Redesigning a nanobody against an Enterobacter HEAT repeat protein

The target was a HEAT repeat domain-containing protein from Enterobacter, or possibly one domain of it: MEILMEHDVVTRLIELTRKSDNRIAVSAIYALGEGAPTTREVIARLLELTNKADPELAAASASALGRIFRRR

The starting binder was a nanobody, numbered sequentially along its chain: EVQLLESGGGLVQPGGSLRLSCAASGRTDDILLMGWFRQAPGKGREFVATIVWSNGIPYYGDSVKGRFTISRDNSKNTAYLQMNSLRAEDTAVYYCAALVDDDPDDEYEEPDQYWGQGTQVTVSS

Predicted structure:
């Protein structure tokens, strides 16, 4: 079975995606894409981020969603 | 439930182009992602590309980046895969897939994934 993050780690990463420092937010987004379970809460947050005005966060979030889809 | 219908496969010479289509029907308002996978004989299924359904942002597998373009037409509920500069190693059955939010009340369940029937792409001289 592939390694899935514990829920507490997922919750923390989602919180980090809200930080104003893009380096922190992008890193958290990529971490979600690499290892988060494909749950509605993860997908909903990443989808929300793809609609943000900041193109860097939107691009990172689309990449993370693609990685999640790829792992399925 | 969502149904996916693929079309556009065929035989093409190396260097050629094909465009695949995947028409979605049913609960299409709930589609989160659409994408393409492929499976060559004797190999596992390989990710090709995905597109965020609401805004059209794409993501590509490394083997096809720069050669393939995924797009969508929301008015027709259809995803497209434009395949350029085709090579023998692109020969595979190509499957459309969709990630669909069938039960939004269960935040800890995974969304359902639906698959098309597959369309054969053969690149041969």
């Amino acid at each position: 079975m592939e390694i899935l993050m514990e829920h507490d780690v997922v919750t923390r990463l989602i919180e980090l995606t809200r930080k104003s420092d893009n380096r922190i937010a992008v890193s958290a987004i990529y971490a979600l894409g690499e290892g988060a379970p494909t749950t509605r809460e993860v997908i909903a947050r990443l989808l929300e981020l793809t609609n943000k005005a900041d193109p860097e966060l939107a691009a990172a979030s689309a990449s993370a969603l693609g990685r999640i889809f790829r792992r399925r | 439930e969502v149904q996916l219908l693929e079309s556009g496969g065929g035989l093409v010479q190396p260097g050629g182009s094909l465009r695949l289509s995947c028409a979605a029907s049913g609960r299409t308002d709930d589609i989160l992602l659409m994408g393409w996978f492929r499976q060559a004989p004797g190999k596992g299924r390989e990710f090709v590309a995905t597109i965020v359904w609401s805004n059209g942002i794409p993501y590509y597998g490394d083997s096809v980046k720069g050669r393939f373009t995924i797009s969508r037409d929301n008015s027709k509920n259809t995803a497209y895969l434009q395949m350029n500069s085709l090579r023998a190693e692109d020969t595979a059955v190509y499957y459309c897939a969709a990630l669909v939010d069938d039960d939004p009340d269960d935040e800890y369940e995974e969304p359902d994934q639906y698959w098309g029937q597959g369309t054969q792409v053969t690149v041969s001289s």

Nothing was measured at the bench; every structure and outcome was a computed prediction.

The first trial made the replacement D112Y in CDR3 of the starting design, which served as the template until a variant surpassed it. Asp112 only grazed the target's Arg72. Predicted binding weakened, and the replacement was dropped. The variant could not be placed reliably on the target, so no contacts explained the loss.

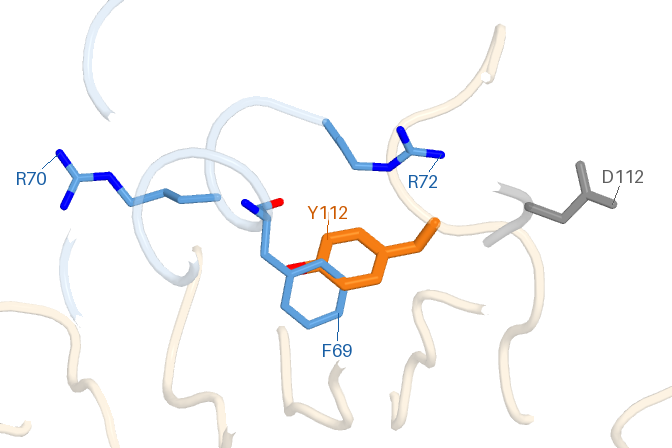
D112Y overlaid on the template's pose near Phe69, Arg70 and Arg72, with the old side chain gray, the new one orange and target residues blue. In every panel, a dashed line is a polar contact in that particular model; a bond that most other predictions lack is treated as absent in the text.

The second trial, L99F, enlarged a CDR3 leucine that rested against the target's Arg72. The replacement was judged likely to be neutral for binding and was not kept. Phe99 reached the target's Thr38 and Phe69 as well as Arg72, but the binder's Glu110 and Pro111 lost hydrogen bonds to Thr38 and Arg72. Added packing and lost polar contacts may have cancelled.

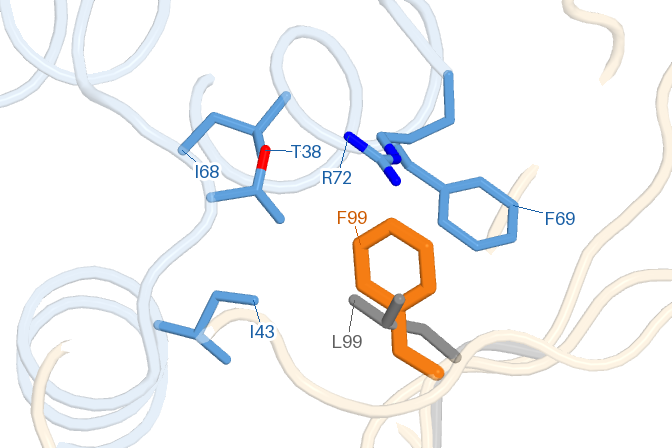
L99F among target residues Thr38, Ile43, Ile68, Phe69 and Arg72.

Y108E exchanged a CDR3 tyrosine, packed against the target's His7, for an acid. With this replacement, the template was expected to be matched as a binder, and it stayed in place. Glu108 only brushed the target's His7 and Thr39, while the binder's Glu109 gained a salt bridge to the target's Arg40, perhaps compensating for the missing ring.

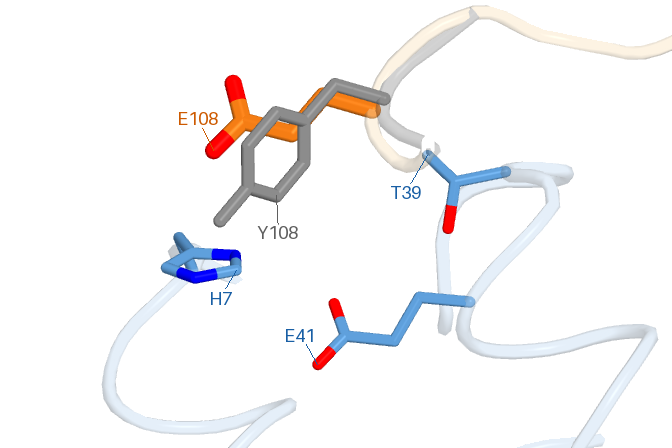
Y108E beside target residues His7, Thr39 and Glu41.

The fourth trial combined V52I and Y59K in CDR2. Val52 lay at the fringe of the target's Leu47, Thr50 and Leu65, and Tyr59 lay against its helical Ser63 and Gly66. After these replacements the nanobody was predicted to bind more loosely, and both were discarded. No dependable pose emerged. Glycine leaves a flat patch on a helix that may suit a ring better than a flexible lysine, although neither replacement was tested alone.

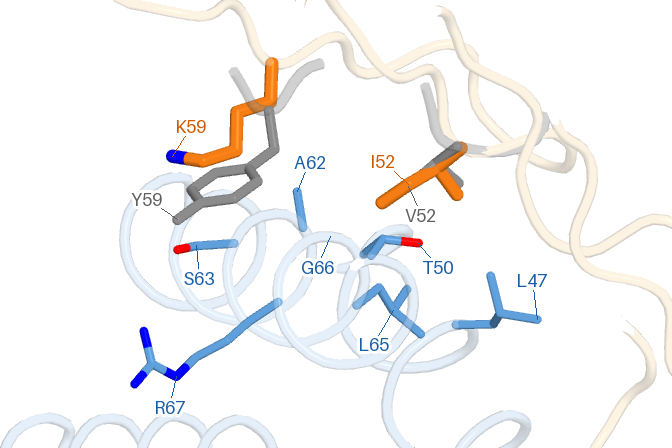
V52I and Y59K with target residues including Leu47, Thr50, Ser63, Leu65 and Gly66.

Next came I57M in CDR2 with P111I in CDR3. Ile57 touched the target's Thr50, while Pro111 leaned on its Arg40 and Ile43 and hydrogen-bonded through the backbone to Arg72. Against the template, the variant tied on predicted affinity and was set aside. Met57 extended to the target's Ala58 and Ala62, and Ile111 formed a backbone hydrogen bond with its Thr38. The binder's Glu109 and Glu110 lost hydrogen bonds, however, suggesting an even trade.

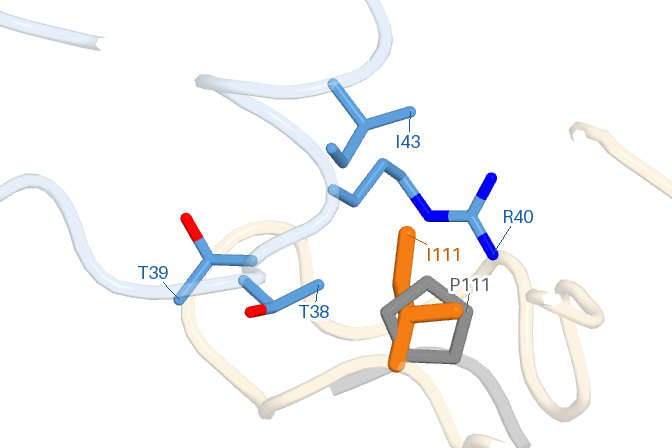
P111I beside target residues Thr38, Thr39, Arg40 and Ile43.

D106Y altered a CDR3 aspartate in marginal contact with the target's Arg40. The variant showed unchanged binding in the model, and the template stood. Tyr106 was just as peripheral, so its ring probably found little surface to bury.

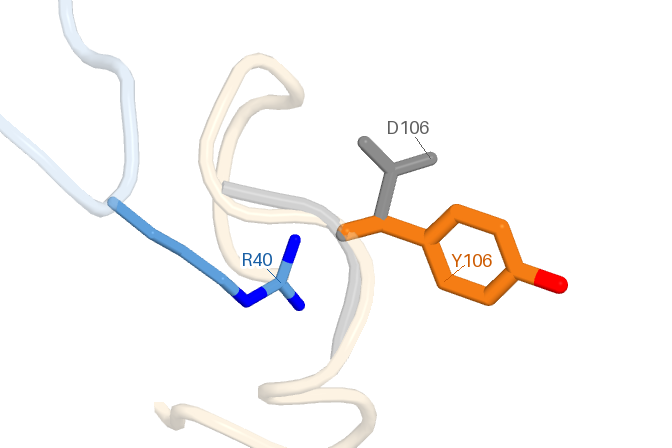
D106Y near the target's Arg40.

G35V added a side chain to a CDR1 glycine that scarcely met the target's Phe69. Binding was computed to weaken relative to the template, so glycine stayed. The variant's placement was uncertain, but a branched side chain might have crowded the interface or the nanobody's own fold.

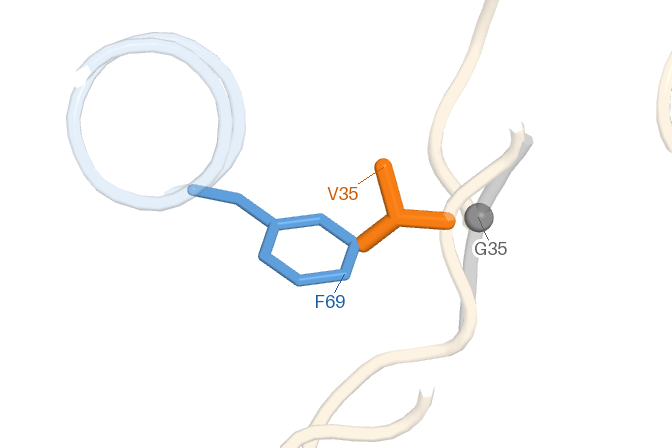
G35V overlaid on the template's pose near the target's Phe69.

The eighth trial joined L99F, D105S and E107P in CDR3. Leu99 rested on the target's Arg72, and Asp105 had no steady partner. Glu107 formed backbone hydrogen bonds with the target's Arg40 and Glu41, which brought its negative charge close to that of Glu41. The combination was predicted to benefit binding and became the template. Phe99 again spanned the target's Thr38, Phe69 and Arg72, Ser105 remained free, and Pro107 preserved the backbone bonds without the charge. Since L99F alone had been neutral, relief of repulsion or stiffening of the loop was a plausible cause, though a contribution from D105S could not be excluded.

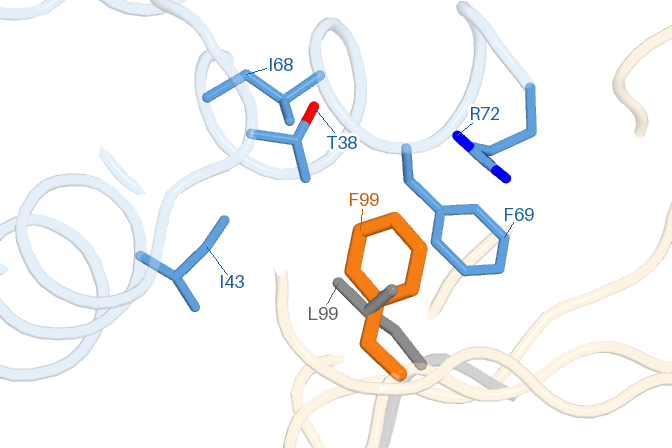
L99F with the target's Thr38, Ile43, Ile68, Phe69 and Arg72.

D102G replaced a CDR3 aspartate that, in this template, formed a salt bridge with the target's Arg40. The template was expected to remain the better binder and was retained. The variant gave no trustworthy pose; losing the charge pair or loosening the loop could have been responsible.

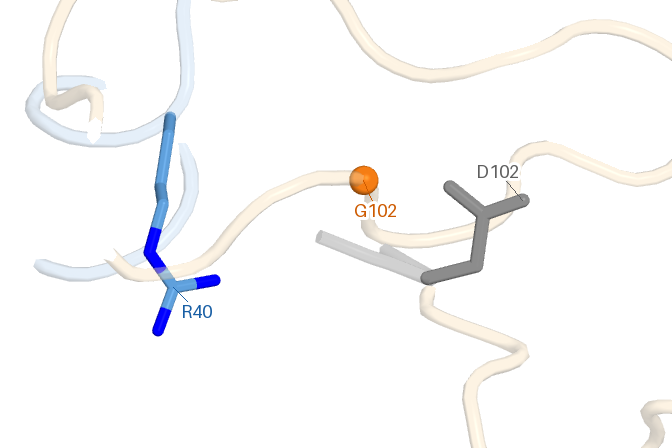
D102G beside the target's Arg40.

The tenth trial paired M34D with G35V, at CDR1 positions that only skimmed the target's Phe69. Afterward the nanobody was predicted to bind far more loosely, and the pair was rejected. Its position on the target was unresolved. This methionine usually points into a nanobody's core, so a buried charge may have compounded the cost already seen with G35V.

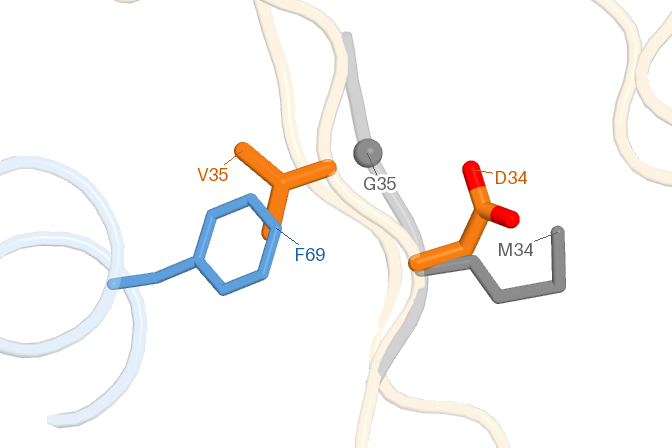
M34D and G35V overlaid on the template's pose near the target's Phe69.

E109G and Q113D followed in CDR3. Glu109 bonded backbone to backbone with the target's Arg40, and Gln113 packed against and hydrogen-bonded to its Arg72. The variant won on predicted affinity and became the template. Gly109 kept the backbone bond, which needed no side chain, Asp113 made a salt bridge with Arg72, and the backbone of the binder's Asp106 gained a bond to Arg40. The new charge pair may have helped, but the two replacements were not separated.

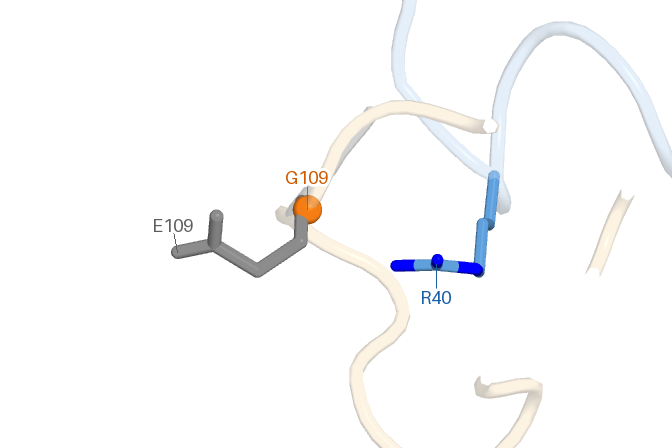
E109G beside the target's Arg40.

The twelfth trial made N55Q and Y59S in CDR2. Asn55 hydrogen-bonded to the target's Thr50 and Asn51, and Tyr59 covered its Ser63 and Gly66. The variant showed poorer modelled binding and was dropped. Gln55 touched both former partners but bonded only to Asn51, and Ser59 hardly reached the helix. Together with the fourth trial, this suggested a need for the ring at position 59, although each trial included a second replacement.

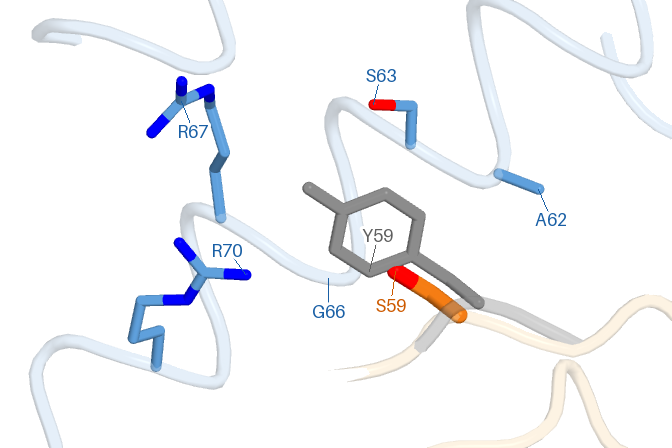
Y59S facing target residues Ala62, Ser63, Gly66, Arg67 and Arg70.

D103G changed a CDR3 aspartate whose backbone hydrogen-bonded to the target's Arg40. Predicted binding improved, and the variant became the template. Gly103 made little contact, and the backbone of neighboring Pro104 took over the bond. Glycine may have let the loop settle more comfortably around the arginine, though the contacts alone did not explain the gain.

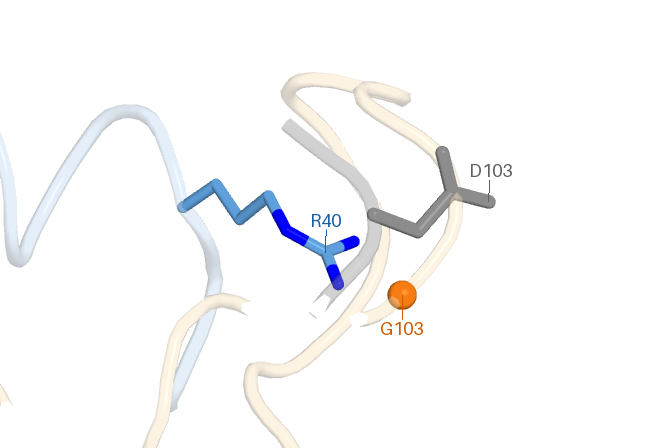
D103G near the target's Arg40.

The fourteenth trial applied D112Y to this template, in which Asp112 had no consistent target contact. The replacement was judged likely to benefit binding and was carried forward. Tyr112 packed against the target's Phe69, and the pose shifted: the binder's Leu33 and Phe37 left Phe69, while its Leu33 and Val52 met the target's Leu47. The same replacement had been unfavorable in the first trial, so the intervening CDR3 changes probably allowed an arrangement that could use the ring.

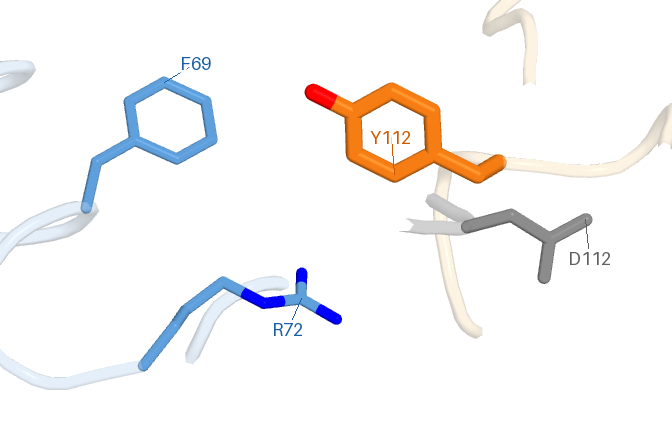
D112Y beside target residues Phe69 and Arg72.

L32I in CDR1 was then combined with P107S in CDR3. Leu32 contacted the target's Leu47, while Pro107 held its backbone bonds to the target's Arg40 and Glu41 and also rested on Glu41. The template was predicted to be by far the better binder, and it stayed. No reliable pose was found. Serine may have relaxed a loop that proline had braced, or isoleucine's different branching may have fitted Leu47 poorly.

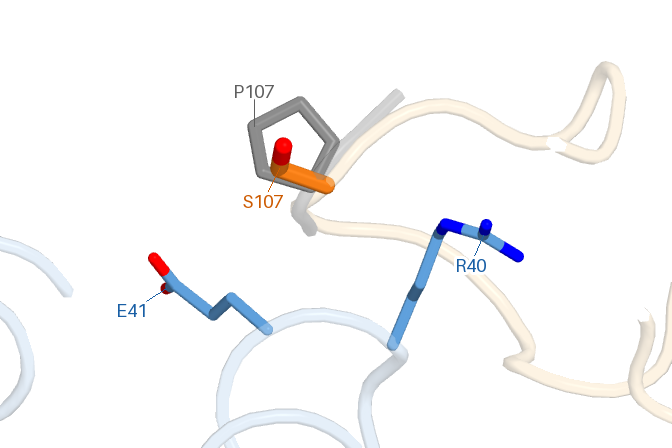
P107S beside target residues Arg40 and Glu41.

The sixteenth trial paired S54K in CDR2 with F99W in CDR3. Ser54 lightly touched the target's Asn51, and Phe99 now sat against its Arg40, Ile43, Ala44 and Leu47. After these replacements the nanobody was expected to bind more loosely, and neither was kept. Lys54 remained peripheral, Trp99 and the binder's Leu32 both lacked the packing on Leu47, and the binder's hydrogen bonds to Arg40 were rearranged. The larger ring may have fitted less well, although it was not tested alone.

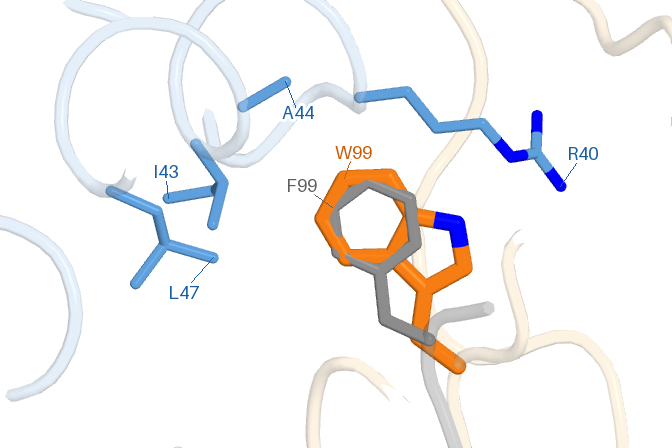
F99W against target residues Arg40, Ile43, Ala44 and Leu47.

D106Q replaced the CDR3 aspartate that still only grazed the target's Arg40. Against the template, the variant lost heavily on predicted affinity and was discarded. Gln106 was equally marginal, but packing disappeared between the binder's Leu32, Ser105 and Pro107 and the target's Leu47, Arg40 and Glu41, respectively. These changes did not readily explain so large a loss. Because tyrosine had been tolerated here earlier, any role for aspartate may have been specific to the remodelled loop.

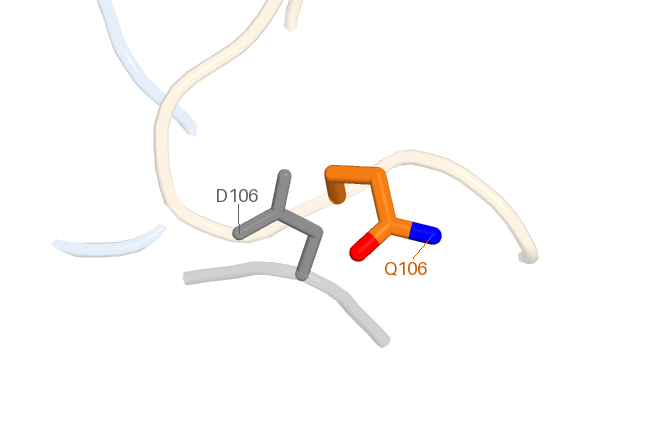
D106Q, with no target residue near enough to be drawn.

The best design overall came from the fourteenth trial and carried L99F, D103G, D105S, E107P, E109G, D112Y and Q113D. It was predicted to bind far better than the starting nanobody, with moderate confidence in its modelled interface. Its sequence was: EVQLLESGGGLVQPGGSLRLSCAASGRTDDILLMGWFRQAPGKGREFVATIVWSNGIPYYGDSVKGRFTISRDNSKNTAYLQMNSLRAEDTAVYYCAAFVDDGPSDPYGEPYDYWGQGTQVTVSS

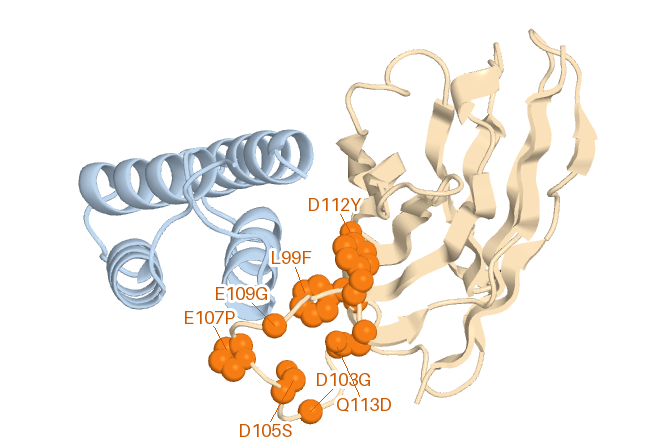
The whole final complex, with the target pale blue, the binder pale orange and side chains that differ from the start as orange spheres.

The predictions favored a CDR3 wrapped around the target's Arg40, offering backbone hydrogen bonds from Val100, Pro107, Gly109 and Pro111, a small polar side chain at 105 and an acid at 113, which had earlier paired with Arg72. Acids at binder positions 62 and 110 complemented the target's Arg70 and Arg72. Nonpolar packing supplied much of the rest: the binder's Leu32, Leu33, Val52 and Phe99 gathered at the target's Leu47, its aromatic Phe47, Tyr59 and Tyr112 met Phe69, and its Phe37 and Tyr108 lay on Arg72 and His7, respectively.

In the binder, the predictions disfavored valine at 35, glycine at 102 and glutamine at 106. With less certainty, because the replacements came in groups, they also argued against an acid at 34, tryptophan at 99, loss of the ring at 59, and glutamate or serine in place of proline at 107. Tyrosine at 112 was favored only once the surrounding loop had changed.